Engineer: The target is a phosphopantetheine attachment site from an unclassified Clostridium, possibly one domain of a larger protein: MEPLRLLQEILSEYTDAAVTPSASLIEDLGLDSFLIVYFLTQAEERLGFQIDESEFETIVTIGDVLELAEKAKQS

The starting minibinder is: SEEEERRLAEEREFEKKMGELGAEFDALLALIAEVGDEEARREALRILLKEFRKAIREAMREFEEALEEVEEEEEEQ

Modelled complex:
């Protein structure tokens, strides 16, 4: 299953908003701070990568998560 | 059925645990926001994120194990 569809599956329980690469976690998807951490933890598990704590501040959109997952795959 | 009730009970326990973690996370985040020193604030946030990611993973693992036990009890019938 492609990574975007996995993230859409995770988020389907929390929002009806469109989950696209340009969607902001806060402004478009309405996630609060804790739910963001919980979502990212699930993304790490489902996509098989880890986000460093220093990288959390760079994450604004779904595309940012996808980029981090892709970089981990290339490392 | 009792199997369905057991699954729902495990789901409610997990949701309760996640709600408690969320409330604790929000309270600590609010305290961190009041720290005036920027470097201390960033370090505290990093620690908070590390500890709560660990707690979330542990809660998720415990929930998965509990559901597996429900399935095993069904198979014994």
């Amino acid at each position: 299953m492609e990574p975007l569809r996995l993230l859409q599956e995770i988020l389907s329980e929390y929002t009806d908003a469109a989950v696209t690469p340009s969607a902001s976690l806060i402004e478009d998807l309405g996630l609060d701070s804790f739910l963001i951490v919980y979502f990212l933890t699930q993304a790490e598990e489902r996509l098989g990568f880890q986000i460093d704590e220093s990288e959390f501040e760079t994450i604004v959109t779904i595309g940012d998560v996808l980029e981090l997952a892709e970089k981990a795959k290339q490392s | 059925s009792e199997e369905e009730e057991r699954r729902l009970a495990e789901e409610r326990e997990f949701e309760k645990k996640m709600g408690e973690l969320g409330a604790e996370f929000d309270a600590l985040l609010a305290l961190i926001a009041e720290v005036g020193d920027e470097e201390a604030r960033r370090e505290a946030l990093r620690i908070l994120l590390k500890e709560f990611r660990k707690a979330i993973r542990e809660a998720m693992r415990e929930f998965e194990e509990a559901l597996e036990e429900v399935e095993e009890e069904e198979e014994e019938q």

Where do they meet?

Analyst: The binder's two helices cover a mostly helical site, where the target's hydrophobic F34, V37, Y38 and F56 lie beside its acidic E44, E45 and E53. All structures and binding effects here come from computation rather than measurement.

Engineer: The first variant has A55→K and M60→L in helix 2. A55 has no steady target contact, while M60 rests against target Y38 and Q42. Does the pair make association less stable?

Analyst: Yes, predicted association becomes less stable, so the start remains the working design. K55 makes no steady contact, L60 keeps only target Q42, and binder F14 also loses Y38. Branched leucine may lack methionine's reach, though neither substitution is isolated.

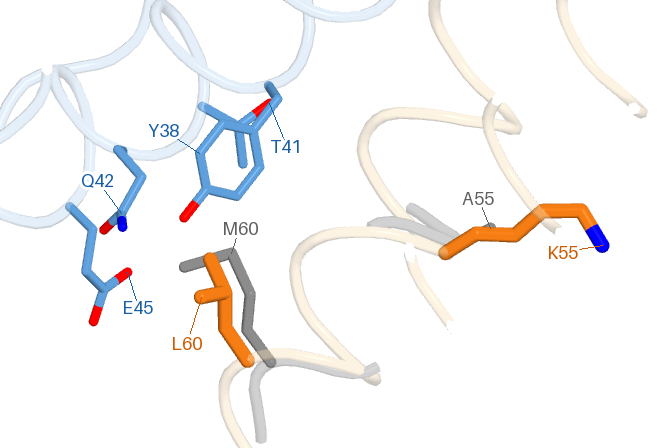
M60→L and A55→K with target Y38, T41, Q42 and E45; old side chains are gray, new ones orange and target residues blue. In every panel, a dashed line is a polar contact in that particular model; some don't hold up in repeat predictions, and the text doesn't count them.

Engineer: Binder A33, in helix 1, has no lasting target contact. Does the A33→L variant bind more tightly than the working design?

Analyst: No, about as tightly in the prediction, and it is not kept. Leucine finds no partner either, so its extra bulk probably goes unused.

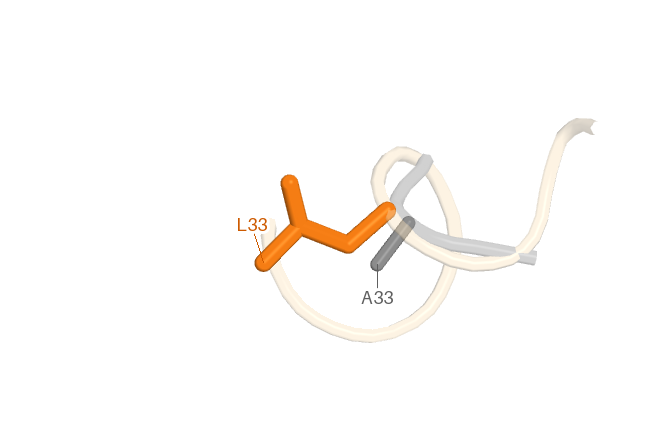
A33→L, with no target residue near enough to draw.

Engineer: F14, in helix 1, leans on target Y38. True or false: with F14→N, the binder no longer binds as well.

Analyst: True, it is predicted to bind less well. Asparagine only grazes Y38, and binder M18 loses target F34, although M60 gains target E45. A small amide seems a poor replacement for ring packing.

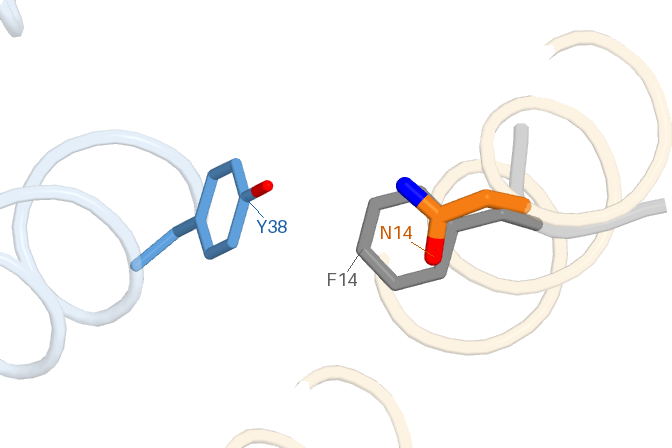
F14→N beside target Y38.

Engineer: F25, in helix 1, covers target S33, F34 and V37, while R57, in helix 2, forms salt bridges with target E44 and E45. Weaker or stronger with F25→Y and R57→K?

Analyst: Neither, as modelled, so the working design stands. Tyrosine keeps the ring's contacts, while lysine trades the bridges for packing against target T41. Both substitutions may be tolerated, or their effects may cancel.

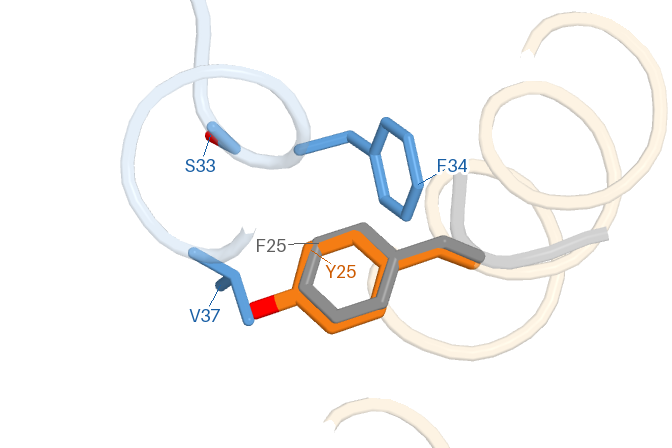
F25→Y with target S33, F34 and V37.

Engineer: K50, in helix 2, lies against target E53. Is the effect of K50→R on affinity positive, negative, or null?

Analyst: About null in the prediction, so lysine stays. Arginine touches the same glutamate, suggesting that either long, positive side chain suits this spot.

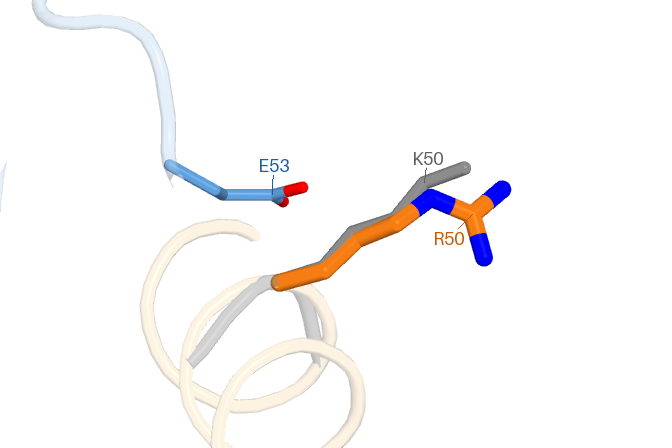
K50→R beside target E53.

Engineer: I56, in helix 2, nestles among target F34, V37, Y38 and T41. Does I56→V make association less stable?

Analyst: Yes, computed stability falls. Valine, one carbon smaller, loses V37 while keeping the other contacts, probably leaving a gap in the hydrophobic packing.

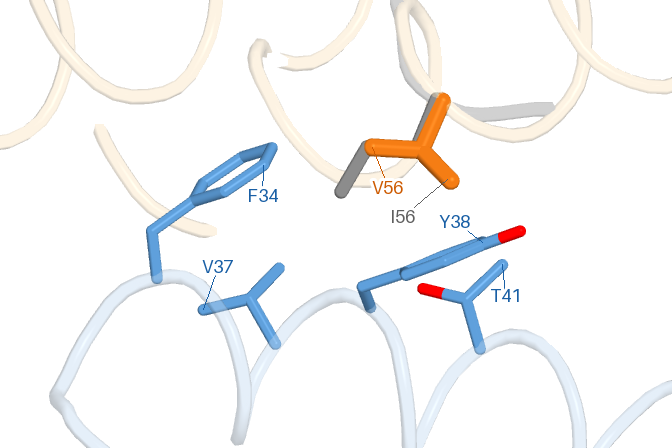
I56→V with target F34, V37, Y38 and T41.

Engineer: At that same position, does the I56→T variant bind more tightly than the working design?

Analyst: No, it is predicted to bind far less tightly. Threonine retains target Y38 and T41 but loses F34 and V37. It resembles valine in size, so the extra penalty likely comes from putting a hydroxyl in oily surroundings.

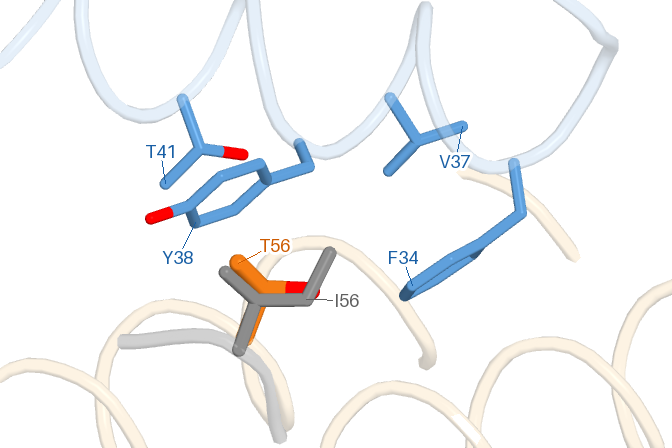
I56→T with target F34, V37, Y38 and T41.

Engineer: In helix 1, L21 touches target F34, and F25 touches target S33, F34 and V37. True or false: with L21→V and F25→I, the binder no longer binds as well.

Analyst: True, predicted binding is far poorer. No reliable bound arrangement emerges, so contacts cannot explain it. Both replacements are smaller and branch near the backbone, which might compromise packing or the helix, but their effects cannot be separated.

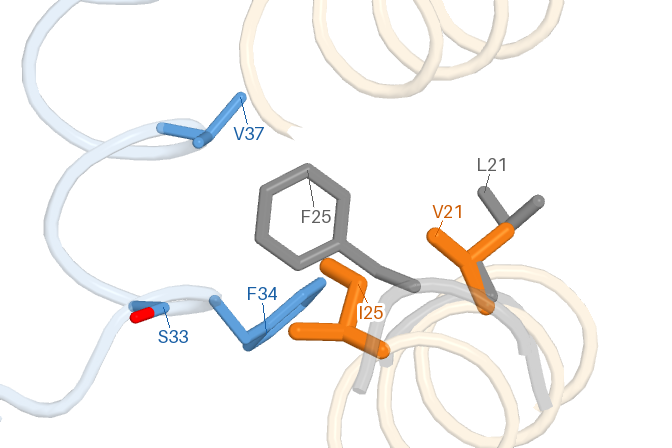
L21→V and F25→I with target S33, F34 and V37.

Engineer: Binder R57 pairs with target E44 and E45. Weaker or stronger with R57→N?

Analyst: Much weaker, by prediction. Asparagine loses the salt bridges and merely brushes target T41. The earlier lysine variant also lacks those bridges yet holds level, so length or positive charge may matter more than exact pairing, though its accompanying F25→Y clouds the comparison.

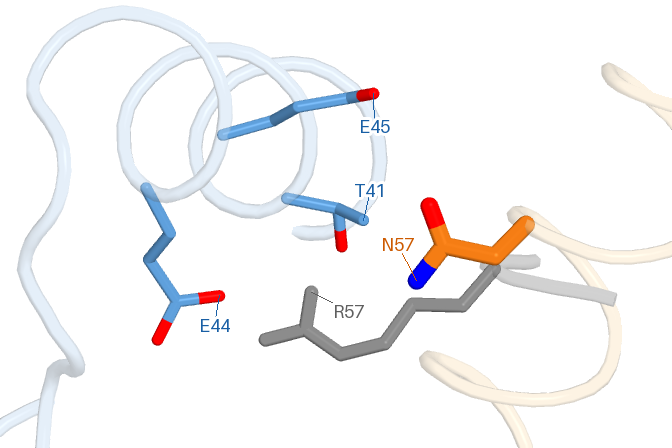
R57→N with target T41, E44 and E45.

Engineer: Binder R53, in helix 2, bridges to target E44 and E53, hydrogen-bonds to the target's I51 backbone and touches its F56. Is the effect of R53→Y on affinity positive, negative, or null?

Analyst: Strongly negative in the prediction. The binder's placement becomes uncertain, leaving no contacts to interpret. A rigid, neutral ring presumably cannot replace a flexible, positive side chain between acids.

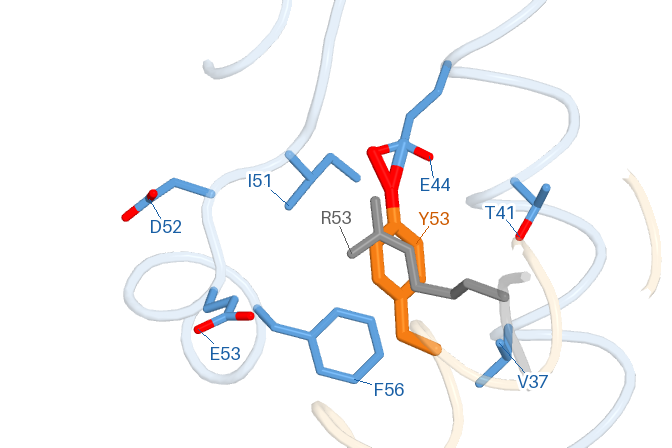
R53→Y with target residues including E44, I51, E53 and F56.

Engineer: The working design is still the start, with F25 against target S33, F34 and V37. Does F25→W make association less stable?

Analyst: No, predicted association becomes more stable, and this becomes the working design. Tryptophan keeps those contacts and adds a hydrogen bond to S33. Its broad ring and NH donor plausibly suit a hydrophobic patch with a polar edge.

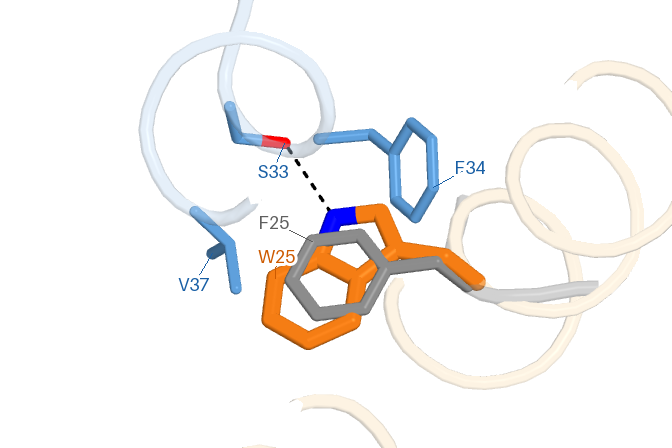
F25→W with target S33, F34 and V37.

Engineer: W25→L replaces that ring and its bond to target S33. Does this variant bind more tightly than the working design?

Analyst: No, far less tightly, as computed. There is no dependable picture of the complex, but leucine probably offers too little surface, and its side chain cannot hydrogen-bond.

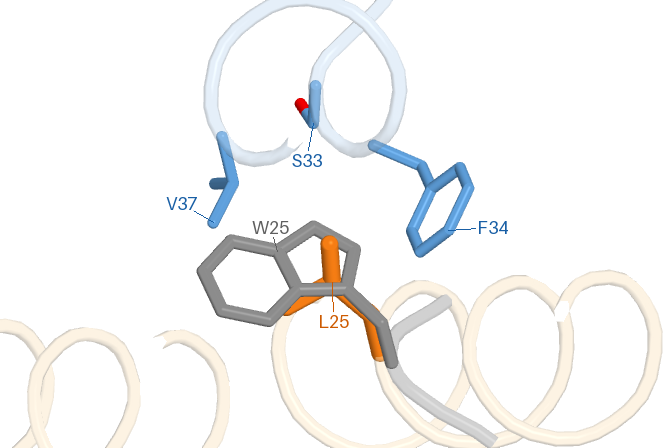
W25→L with target S33, F34 and V37.

Engineer: Binder W25 covers target S33, F34 and V37, and M60 meets target Y38 and Q42. True or false: with W25→H and M60→N, the binder no longer binds as well.

Analyst: True, it is expected to bind far less well. Histidine loses V37 and the hydrogen bond to S33. Asparagine gives up Y38 and hydrogen-bonds to target Q42 and E45, while binder K50 regains a contact with target E53 that the working design lacks. The new polar bonds apparently cannot repay the lost packing, though neither substitution can be blamed alone.

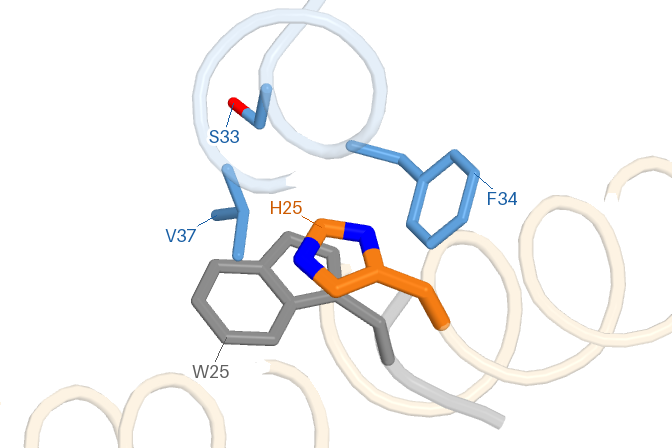
W25→H with target S33, F34 and V37.

Engineer: R46, in helix 2, only skims target E53 in the working design. Weaker or stronger with R46→F?

Analyst: Neither, by prediction, so it is not adopted. Phenylalanine settles against E53, as does binder K50. Positive charge seems dispensable at position 46.

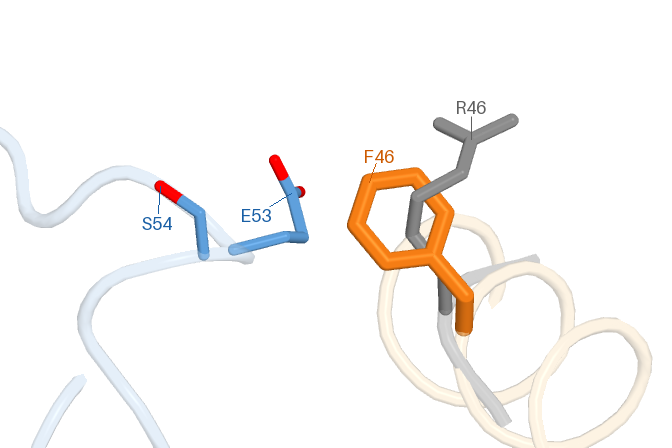
R46→F with target E53 and S54.

Engineer: Now R46→F comes with R53→K. Binder R46 skims target E53, while R53 engages target E44, I51, E53 and F56. Is the effect on affinity positive, negative, or null?

Analyst: Positive, as modelled, and both join W25 in the working design. F46 touches target E53 and S54. K53 keeps the salt bridges and backbone bond, loses F56 and lies along E44. Binder K50 picks up target E53, and R57 regains its bridge to target E45. Since R46→F alone changes little, lysine appears to supply the gain, perhaps by fitting better between the acids, though it may need F46 present.

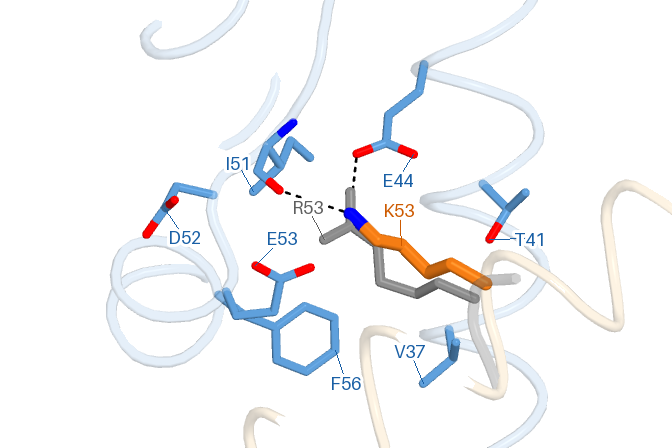
R53→K with target residues including E44, I51, E53 and F56.

Engineer: Binder F46 now meets target E53 and S54, and M60 meets target Y38 and Q42. Do F46→N and M60→L make association less stable?

Analyst: Yes, predicted stability drops. N46 loses S54, and binder L60 and F14 both lose Y38. That echoes the other M60→L variant and suggests methionine supports packing around Y38, although M60→L never appears alone.

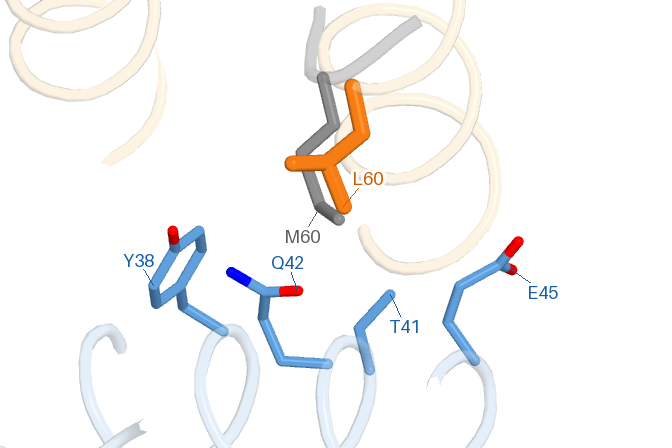
M60→L with target Y38, T41, Q42 and E45.

Engineer: Binder K50 rests against target E53. Does the K50→L variant bind more tightly than the working design?

Analyst: No, it is predicted to bind far less tightly. Leucine holds no steady target contact. With arginine tolerated earlier, reach and positive charge near E53 probably matter, even without a salt bridge.

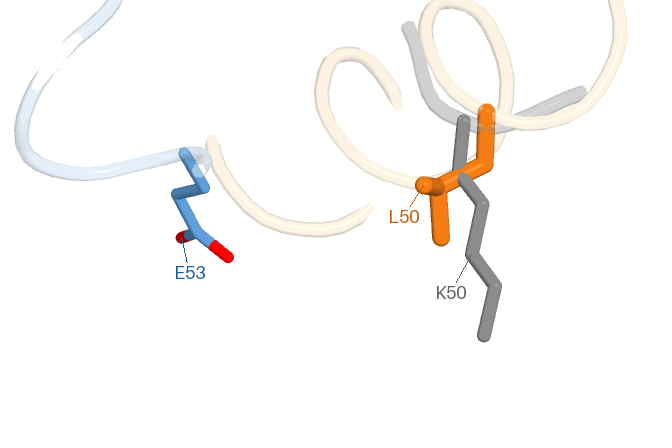
K50→L beside target E53.

Engineer: Which design is best overall?

Analyst: The one carrying F25→W, R46→F and R53→K: SEEEERRLAEEREFEKKMGELGAEWDALLALIAEVGDEEARREALFILLKEFKKAIREAMREFEEALEEVEEEEEEQ

It is predicted to bind better than the start, with a confidently modelled interface that also includes a salt bridge from binder R42 to target E57.

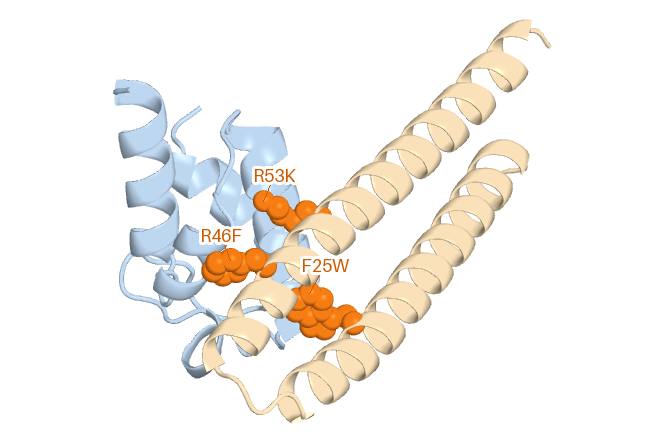
The final complex, with the target pale blue, the binder pale orange and side chains that differ from the start as orange spheres.

Engineer: What does this target want from a binder?

Analyst: The predictions favor full hydrophobic coverage of target F34, V37 and Y38. On the binder, that means isoleucine at 56 and a large aromatic at 25, preferably tryptophan bonding to target S33, supported by F14, M18, L21 and probably M60. Facing the target's acids, they favor long, positive side chains at binder positions 50, 53 and 57, with lysine at 53 when phenylalanine occupies 46. They disfavor smaller or small polar replacements in the hydrophobic patch and neutral ones at those positive positions, while extra bulk away from the interface, as at 33, brings no evident gain.